# Binder Optimisation Note: an Antibody Fv against a Pentapeptide Repeat-Containing Protein

The target was a pentapeptide repeat-containing protein from *Limnoraphis robusta*.

Target sequence: MRANLIRADLRSADLRSADLSGADLIRADLRSANLRSADLSGAYLRSADLSGANLGGADLRSADLSGADLSDIRWDNDTKWSNVVGLEEAYNVPEELKQQSGI

Starting binder, an antibody Fv numbered sequentially along each chain (H: heavy, L: light): VH: QVQLQESGPGLVKPSETLSLTCTVSGGSSSRYEDSWVRQPPGKGLEWIGYINYKGYTNYNPSLKSRLTISVDMSKSQFSLTLSSATAADTAVYYCARLDEDSDTEAFEYWGQGTLVTVSS VL: DIVMTQSPLSLPVTPGEPASISCRSSQSVLTRNGINFLAWYLQKPGQSPQLLIYLASNRFSGVPDRFSGSGSGTDFTLKISRVEAEDVGVYYCMQMLRLPYTFGQGTRLEIK

Backbone model:
């Protein structure tokens, strides 16, 4: 299922283990959302606000993060980042993640 | 109704900094992207970059190394600087707004444009 | 970068006749939920661009119904059912799915 959540207000939402694969989250407000183990593979997160979100164990493979706000995200070794698009255009990317991604 | 107006010098010497300001009036949108777009005489449009309502910027990679976009919220203005100007930077410069609270995902509002010539 | 390619680049039209402008993108501008991030603008002589069509097929407020947009993915068309003298200018398609935002090179519509 491909959710259309453009500009959705998902602040502090409990989205643990949610299937958001391919979801249209462009400009969505995900501040402080709990996305632990969520499937965000291929999701469109352009310009989304993920500040303070918990991405531990989340699947972000092939997601588009260009213009996304990644301030103070929580993530861990189980979070999948391969083939993420637009990380160089995201804001406030954690330094460890920049080094891991070669940016 | 949102209105955008470009201002700044029409003539810039080569190697100097091109500097423009866009004044935004009207409208009540709280979420937006304010872009600069340029058009060399007789040619097509090129997106330069934006600054958004949080003060975050994104720049066309073709210009990124020379480009700064900034905002002065107290004056409802955003500005463009492009360092090390060359003749290739001669263009009409437009400011344009994408209103994030609208459903268009397009530039609904444009300034009138201002020509900047880079010449000695 | 997503390259937007328009054809034709020059389009002379007899008043009252239809016109059709093609825009092709180098990558799909369609999201998986079926939204095409593609707009059409008209720049009349001596004026700023103005929005005509957003999200591929929606007419912007105040745009006459003789203008229509269609297409999906990588292939898009702007049609004018009956061209009027006020339609003269340069038409641009633009994608806004991925940064940097990119325009087509423009199609100059002229009355012959």
């Amino acid at each position: 299922m491909r959710a259309n959540l453009i500009r959705a207000d998902l602040r502090s939402a409990d989205l643990r283990s949610a299937d958001l694969s391919g979801a249209d989250l462009i400009r969505a407000d995900l501040r402080s959302a709990n996305l632990r183990s969520a499937d965000l593979s291929g999701a469109y997160l352009r310009s989304a606000d993920l500040s303070g979100a918990n991405l531990g164990g989340a699947d972000l493979r092939s997601a588009d993060l260009s213009g996304a706000d990644l301030s103070d995200i929580r993530w861990d070794n189980d979070t999948k980042w391969s083939n993420v698009v637009g990380l160089e255009e995201a804001y406030n990317v954690p330094e460890e993640l920049k080094q891991q991604s070669g940016i | 109704q949102v209105q955008l107006q470009e201002s700044g010098p029409g003539l810039v010497k080569p190697s100097e900094t091109l500097s423009l300001t866009c004044t935004v009036s009207g409208g009540s949108s709280s979420r937006y992207e304010d872009s600069w777009v340029r058009q060399p005489p007789g040619k097509g449009l090129e997106w330069i970059g934006y600054i958004n309502y949080k003060g975050y910027t994104n720049y066309n990679p073709s210009l990124k190394s020379r480009l700064t976009i900034s905002v002065d919220m107290s004056k409802s203005q955003f500005s463009l600087t492009l360092s090390s100007a060359t003749a290739a930077d001669t263009a009409v410069y437009y400011c344009a707004r994408l209103d994030e609270d609208s459903d268009t995902e397009a530039f609904e509002y444009w300034g009138q444009g201002t020509l900047v010539t880079v010449s000695s | 970068d997503i390259v937007m390619t328009q054809s034709p680049l020059s389009l002379p039209v007899t008043p009252g006749e239809p016109a059709s402008i093609s825009c092709r993108s180098s990558q799909s501008v369609l999201t998986r939920n079926g939204i095409n991030f593609l707009a059409w603008y008209l720049q009349k002589p001596g004026q700023s661009p103005q929005l005509l069509i957003y999200l591929a097929s929606n007419r912007f407020s105040g745009v006459p119904d003789r203008f229509s947009g269609s297409g999906s993915g990588t292939d898009f068309t702007l049609k004018i059912s009956r061209v009027e003298a006020e339609d003269v200018g340069v038409y641009y398609c633009m994608q806004m799915l991925r940064l940097p935002y990119t325009f087509g090179q423009g199609t100059r519509l002229e009355i012959k």

Every structure and every verdict on binding below was computed, the verdicts coming from a model's estimate of the interface; none was measured.

## Step 1: L:R32D + L:M96L

When L:R32D + L:M96L was introduced, the complex with the target was predicted to be no different, and neither mutation was kept. In CDR-L1, L:Arg32 had packed against target Arg2, Gly22 and Tyr44. Asp32 still touched Arg2 and Tyr44, and it added hydrogen bonds to both through its own backbone and another to Tyr44. In CDR-L3, Leu96 kept the backbone hydrogen bond that Met96 had made to target Arg46. An acid beside a basic residue is a favourable pairing, which may have made up for the lost bulk.

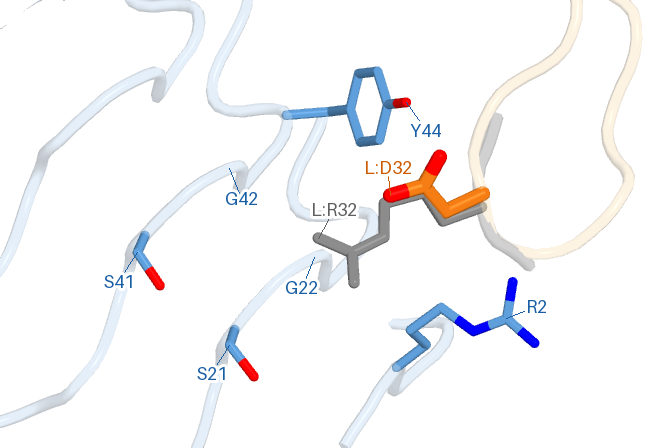
Close-up of L:R32D near target Arg2, Gly22 and Tyr44, with the old side chain in gray, the new one in orange and the target's residues in blue. In every panel, a dashed line is a polar contact in that particular model; some don't hold up in repeat predictions, and the text doesn't count them.

## Step 2: L:I35T + L:L99F

Introduced into this binder, L:I35T + L:L99F was predicted to be an improvement for binding, and both mutations entered the running best. L:Ile35, in CDR-L1, had packed on target Ile6; Thr35 kept that contact and gained a hydrogen bond to Asn4. L:Leu99, in CDR-L3, had only grazed target Arg46 and Ser66, whereas Phe99 packed against both. Elsewhere, L:Asn33 gained a hydrogen bond to the backbone of Gly22, while H:Glu100 lost its backbone hydrogen bond to Arg7. The larger aromatic ring probably covered more of the target, but the pair was tested together and the gain cannot be divided.

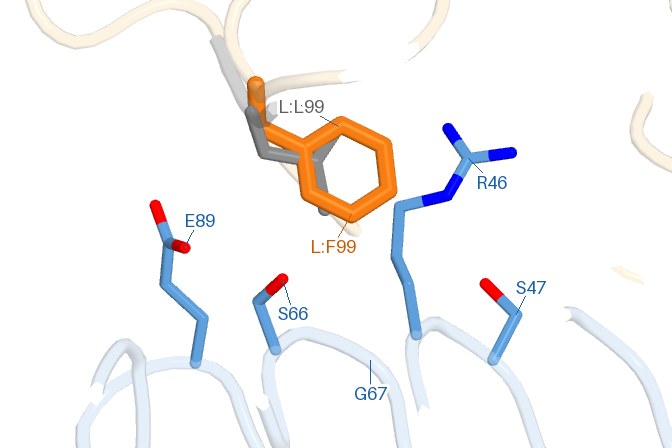
Close-up of L:L99F near target Arg46 and Ser66.

## Step 3: H:Y50L + L:T35R

Per the model, H:Y50L + L:T35R probably lowered affinity for the target, so the running best stood. H:Tyr50, in CDR-H2, had hydrogen-bonded to target Tyr91; Leu50 found no lasting partner. L:Arg35 still packed on Ile6 and formed a salt bridge with Asp24, but it lost the hydrogen bond to Asn4 and lay close to Arg7, which carries the same charge. Leucine's inability to replace tyrosine's hydrogen bond may have contributed, as may that repulsion; the shares are unknown.

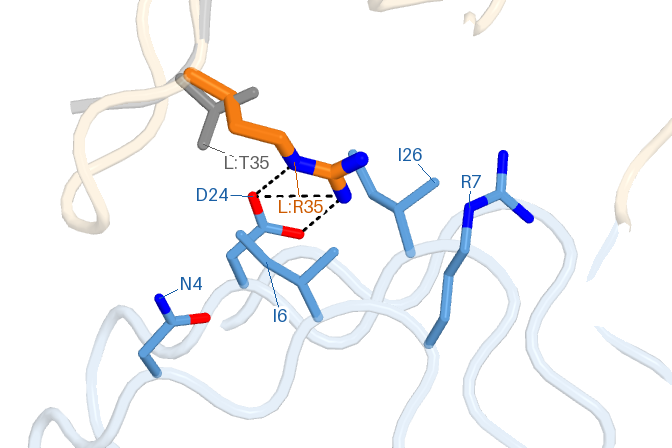
Close-up of L:T35R near target Ile6, Arg7 and Asp24.

## Step 4: L:T31R + L:L97Q

Predicted effect on affinity, L:T31R + L:L97Q: strongly detrimental, and the running best was retained. L:Thr31, in CDR-L1, had hydrogen-bonded to target Asp24 and packed on it and on Tyr44. L:Leu97, in CDR-L3, had lightly touched Ile26 and Arg46. The model could not place either new side chain with confidence, so the contacts do not explain the loss or show which mutation caused it.

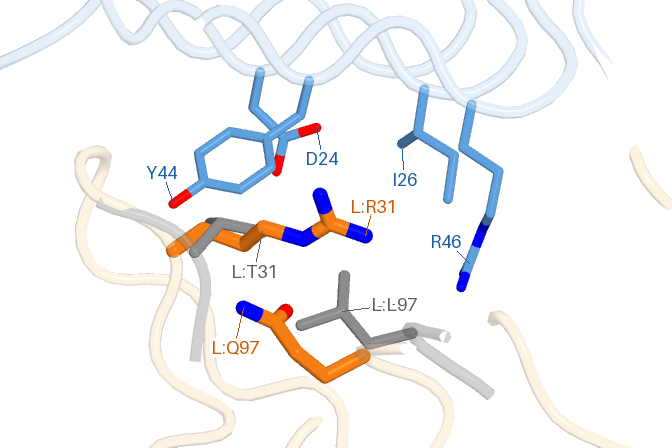
Close-up of L:T31R and L:L97Q near target Asp24, Ile26, Tyr44 and Arg46.

## Step 5: H:T57Y + H:E100Q

When H:T57Y + H:E100Q was introduced, the complex was predicted to be much weaker, and both mutations were dropped. Tyr57, in CDR-H2, preserved the backbone hydrogen bond of H:Thr57 to target Tyr91. In CDR-H3, H:Glu100 had packed on Arg27 and formed a salt bridge with it; Gln100 kept the packing and gained a backbone hydrogen bond to Arg7, but had no charge to offer Arg27. H:Arg31 and H:Tyr50 also lost their hydrogen bonds to Arg27 and Tyr91. The missing charge may have mattered, though the paired change at position 57 leaves this open.

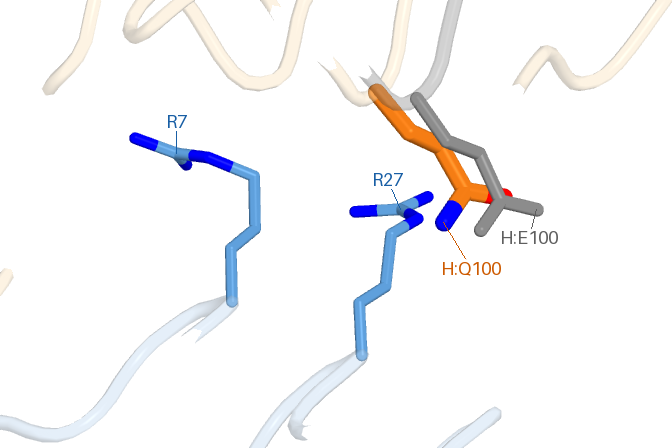
Close-up of H:E100Q near target Arg7 and Arg27.

## Step 6: L:L97E

Introduced into this binder, L:L97E was predicted to be a severe setback for binding, and the running best did not change. L:Leu97 had made only light contact with target Ile26 and Arg46. Glu97 came close to Asp64, another acid, and L:Arg98 next to it lost its salt bridge with that same residue. L:Thr35 also lost its contacts with Asn4 and Ile6. Repulsion between the two acids is a likely contributor.

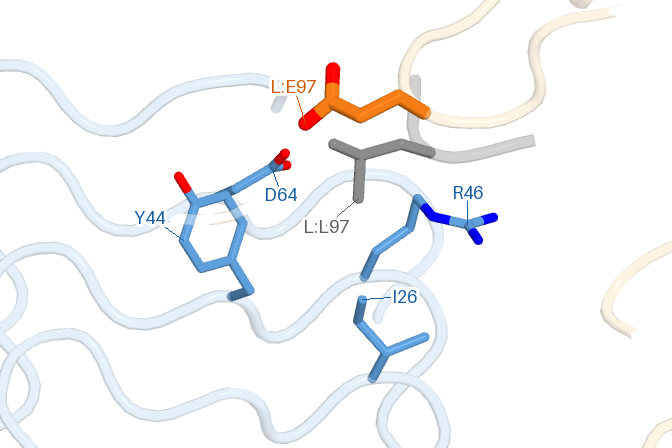
Close-up of L:L97E near target Ile26, Arg46 and Asp64.

## Step 7: H:Y50E

Per the model, H:Y50E probably lowered affinity for the target by a large margin, and it was not kept. The hydrogen bond from H:Tyr50 to target Tyr91 disappeared, and Glu50 settled on no steady contact. Around it, H:Glu33 gained packing on Arg27 while H:Glu105 lost its own, and H:Glu100 regained a backbone hydrogen bond to Arg7. A charged side chain without a partner probably fared poorly where an aromatic one had been satisfied.

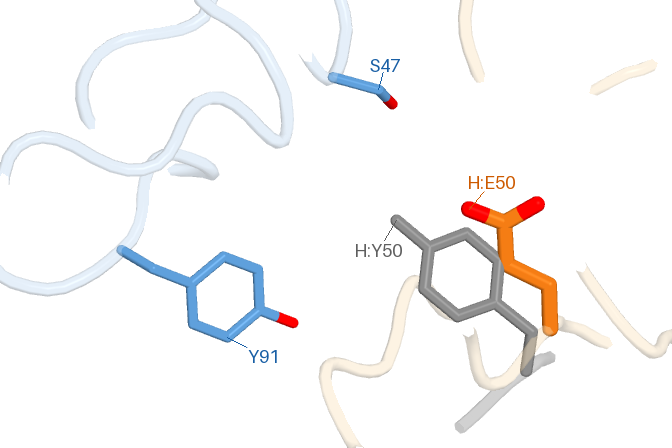
Close-up of H:Y50E near target Ser47 and Tyr91.

## Step 8: L:Y101E

Predicted effect on affinity, L:Y101E: none of note, and the running best was left as it was. In CDR-L3, L:Tyr101 had hydrogen-bonded to target Arg46, and Glu101 exchanged this for a salt bridge with the same residue. H:Asn58 gained contacts with Glu89 and Tyr91, while L:Asn33, L:Thr35 and L:Phe99 each lost one. An acid suits a basic partner, so one favourable interaction probably stood in for another.

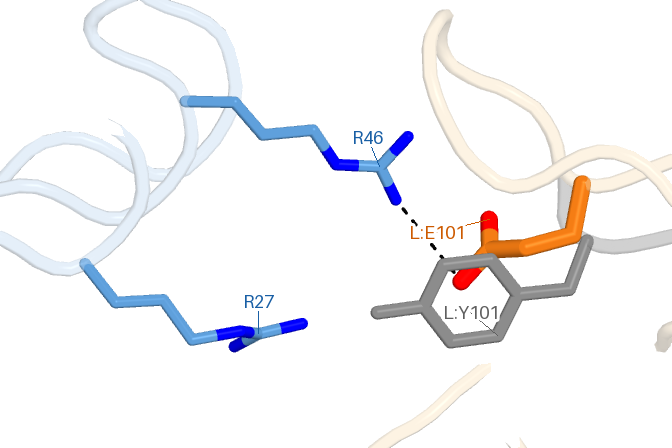
Close-up of L:Y101E near target Arg27 and Arg46.

## Step 9: H:K54R

When H:K54R was introduced, the complex with the target was predicted to be weaker, and H:Lys54 stayed in the running best. This CDR-H2 residue had bridged target Asp49 and Asp69, and Arg54 preserved both salt bridges. The recorded changes lay far off on the light chain, where L:Thr35 lost its hydrogen bond to Asn4 and L:Arg32 came near the like-charged Arg2. Nothing at position 54 itself accounts for the decline.

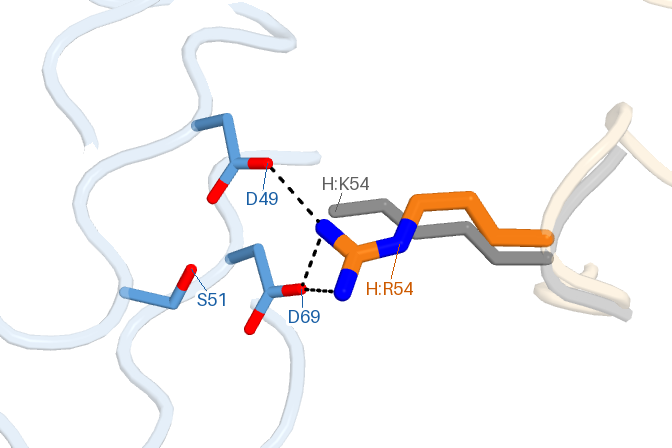
Close-up of H:K54R near target Asp49 and Asp69.

## Step 10: H:L98Q + L:L97I

Introduced into this binder, H:L98Q + L:L97I was predicted to be a setback for binding, and neither mutation was carried forward. H:Leu98, in CDR-H3, had packed on target Arg27; Gln98 replaced that packing with a hydrogen bond. Ile97 made a backbone hydrogen bond to Arg46, where L:Leu97 had made only light contact. Losing nonpolar cover over Arg27 may have hurt, but the two mutations cannot be separated.

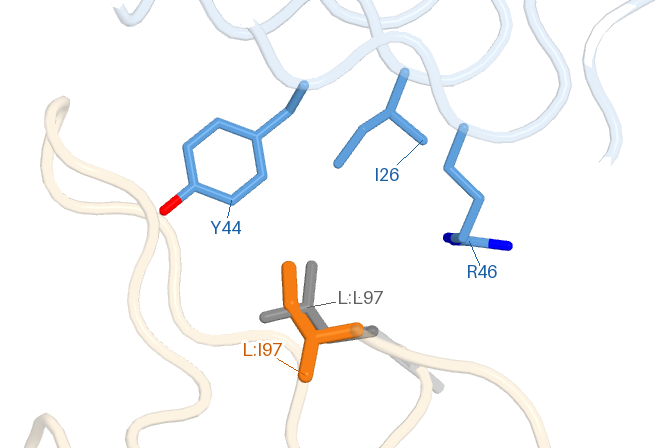
Close-up of L:L97I near target Ile26, Tyr44 and Arg46.

## Step 11: H:L98W

Per the model, H:L98W probably did not alter affinity for the target, so H:Leu98 remained. Trp98 packed on target Arg27 as leucine had. H:Glu100 lost its packing and salt bridge with Arg27, and H:Ser102 a backbone hydrogen bond to Arg7, while H:Asp103 gained a salt bridge with Arg7. Another large nonpolar side chain probably did the same job at position 98, with the nearby gains and losses roughly cancelling.

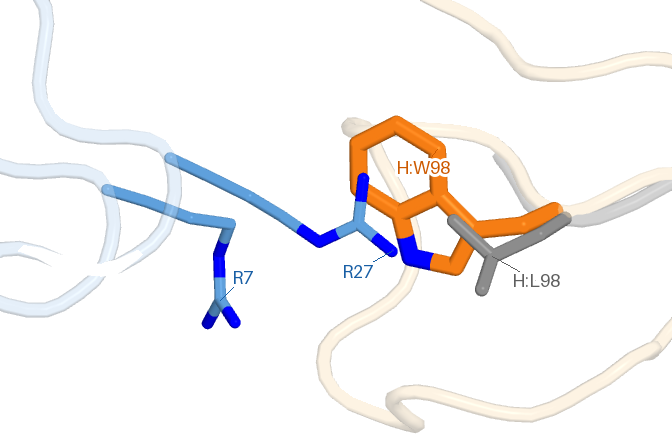
Close-up of H:L98W near target Arg7 and Arg27.

## Step 12: L:R98W + L:F99Y

Predicted effect on affinity, L:R98W + L:F99Y: detrimental, leaving the running best in place. L:Arg98, in CDR-L3, had formed a salt bridge with target Asp64, but Trp98 merely skimmed Asp64 and Arg46. Tyr99 kept the packing of L:Phe99 on Arg46 and Ser66 and added hydrogen bonds to Arg46 and Ser47. Since tryptophan cannot replace arginine's charge, the lost salt bridge is the likelier cause, though the mutations were not tested apart.

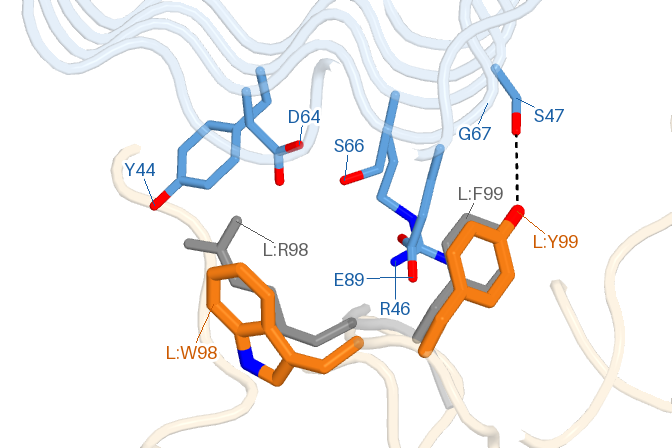
Close-up of L:R98W and L:F99Y near target Arg46, Ser47, Asp64 and Ser66.

## Step 13: L:L97G

When L:L97G was introduced, the complex was predicted to be far weaker, and L:Leu97 was retained. Leucine's contacts with target Ile26 and Arg46 had been slight, and the model gave no trustworthy placement for Gly97. Glycine has no side chain to supply nonpolar bulk, which may matter here, but such modest contacts do not account for so large a loss.

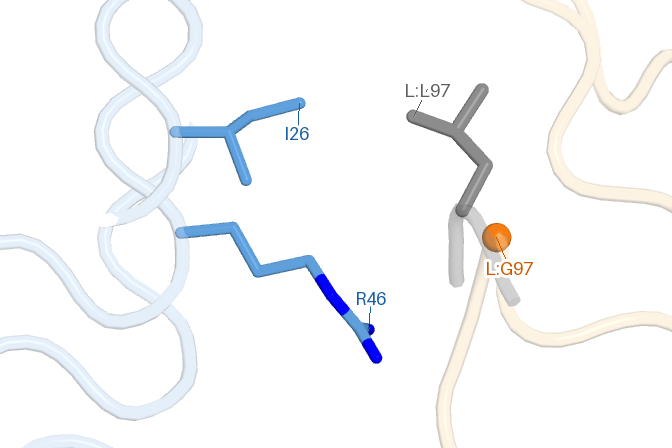
Close-up of L:L97G near target Ile26 and Arg46.

## Step 14: L:R32P

Introduced into this binder, L:R32P was predicted to be a neutral change for binding, and it was not adopted. L:Arg32 had packed on target Tyr44; Pro32 did so too and also reached Arg2. In exchange, L:Thr31 lost its packing on Tyr44 and L:Tyr101 its hydrogen bond to Arg46. Proline's nonpolar surface was probably an adequate substitute against Tyr44.

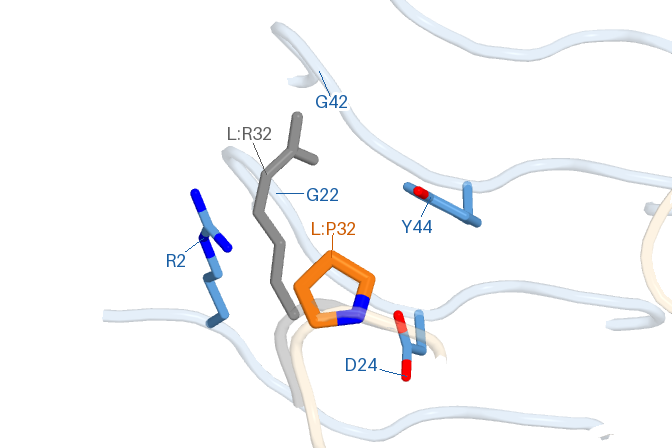
Close-up of L:R32P near target Arg2 and Tyr44.

## Step 15: H:L98F + L:R32N

Per the model, H:L98F + L:R32N probably did not alter affinity for the target, and the running best carried on without them. Phe98 packed on target Arg27, as H:Leu98 had. Asn32 kept the packing on Tyr44 and added hydrogen bonds to the backbone of Gly22 and, through its own backbone, to Asp24. L:Asn33 and L:Thr35 lost hydrogen bonds to Gly22 and Asn4. Both replacements preserved the main packing, which probably explains the small effect.

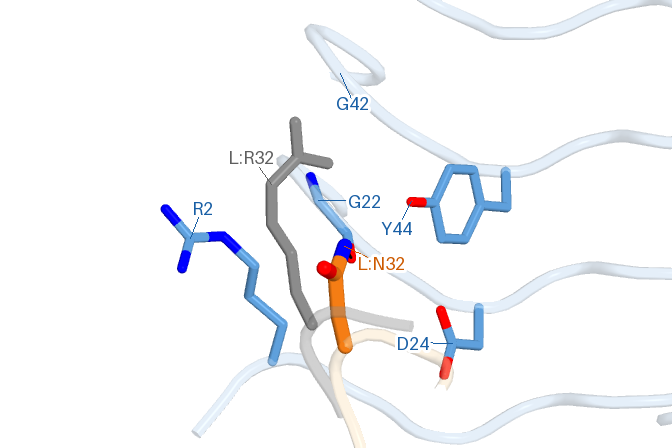
Close-up of L:R32N near target Gly22, Asp24 and Tyr44.

## Step 16: L:N33S

Predicted effect on affinity, L:N33S: beneficial, and the mutation joined the running best. In CDR-L1, L:Asn33 had hydrogen-bonded to the backbone of target Arg2, Ala3 and Gly22 and packed on Arg2, Ala3 and Asp24. Ser33 gave these up for a hydrogen bond to Asp24 and packing on Asn4, while L:Arg32 gained a backbone-to-backbone hydrogen bond with Arg2. The smaller polar side chain may simply have fitted better, since the tally of contacts does not explain the gain.

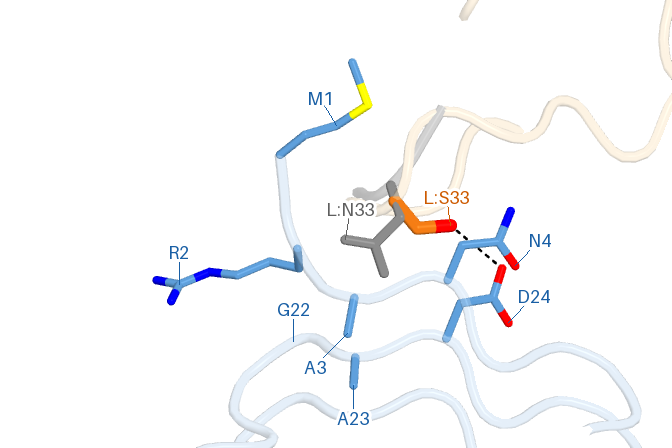
Close-up of L:N33S near target Arg2, Ala3, Asn4, Gly22 and Asp24.

## Step 17: H:S102T + L:M96L

When H:S102T + L:M96L was introduced, the complex with the target was predicted to be no different, and neither mutation was kept. H:Ser102, in CDR-H3, had grazed target Arg7, and Thr102 made a backbone hydrogen bond to it. Leu96 again preserved methionine's backbone hydrogen bond to Arg46. Both replacements were close in size and polarity to the originals, which fits the small effect.

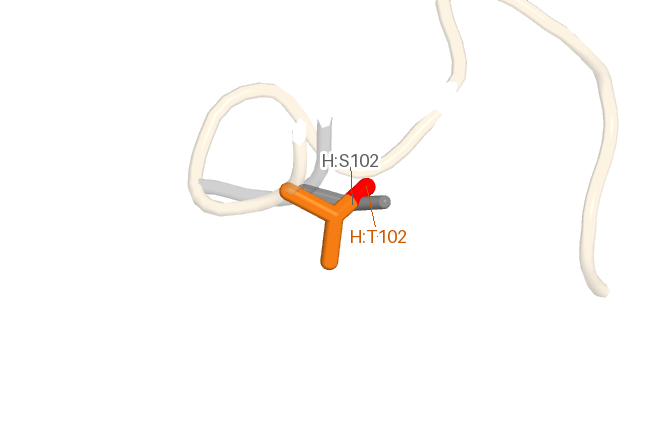
Close-up of H:S102T, with no target residue close enough to be drawn.

## Overall best design

The best design carried L:N33S, L:I35T and L:L99F. It was predicted to bind far better than the starting binder, with moderate confidence in its modelled interface.

Final sequence: VH: QVQLQESGPGLVKPSETLSLTCTVSGGSSSRYEDSWVRQPPGKGLEWIGYINYKGYTNYNPSLKSRLTISVDMSKSQFSLTLSSATAADTAVYYCARLDEDSDTEAFEYWGQGTLVTVSS VL: DIVMTQSPLSLPVTPGEPASISCRSSQSVLTRSGTNFLAWYLQKPGQSPQLLIYLASNRFSGVPDRFSGSGSGTDFTLKISRVEAEDVGVYYCMQMLRFPYTFGQGTRLEIK

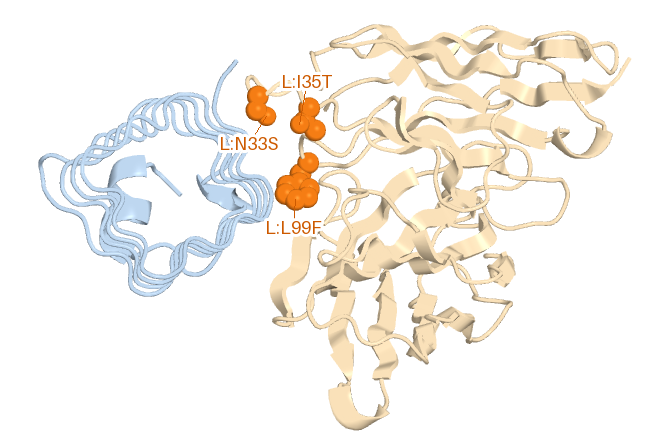
The whole final complex, with the target in pale blue, the binder in pale orange and the side chains that differ from the start as orange spheres.

## What this target wants from a binder

The predictions favor matching charge with charge. Target Arg7, Arg27 and Arg46 call for acids, supplied in the final model by H:Glu33, H:Glu100 and H:Glu105 around Arg7 and Arg27. The first and last were never varied. Replacing H:Glu100 coincided with a large loss, but alongside another mutation, and its salt bridge vanished without penalty in step 11. Target Asp49 and Asp69 favor lysine at H:54, as arginine fared worse for no visible reason. Target Asp64 favors arginine at L:98, although its replacement was tested only in a pair.

H:50 is best left as tyrosine facing target Tyr91; glutamate alone was costly, and leucine was part of a losing pair. H:98 wants a large nonpolar side chain over Arg27: tryptophan matched leucine, phenylalanine did so in a pair, and glutamine appeared in a weaker one. L:97 should stay leucine. Glutamate and glycine were each severely unfavorable, and the pairs containing glutamine or isoleucine also lost.

At L:33, serine is preferred to asparagine. Threonine at L:35 and phenylalanine at L:99 are favored together, their separate merits unresolved. L:32, L:96 and L:101 appear tolerant and offer room for other aims. Above all, the model advises against placing an acid near Asp64 or leaving a charge unpaired opposite Tyr91.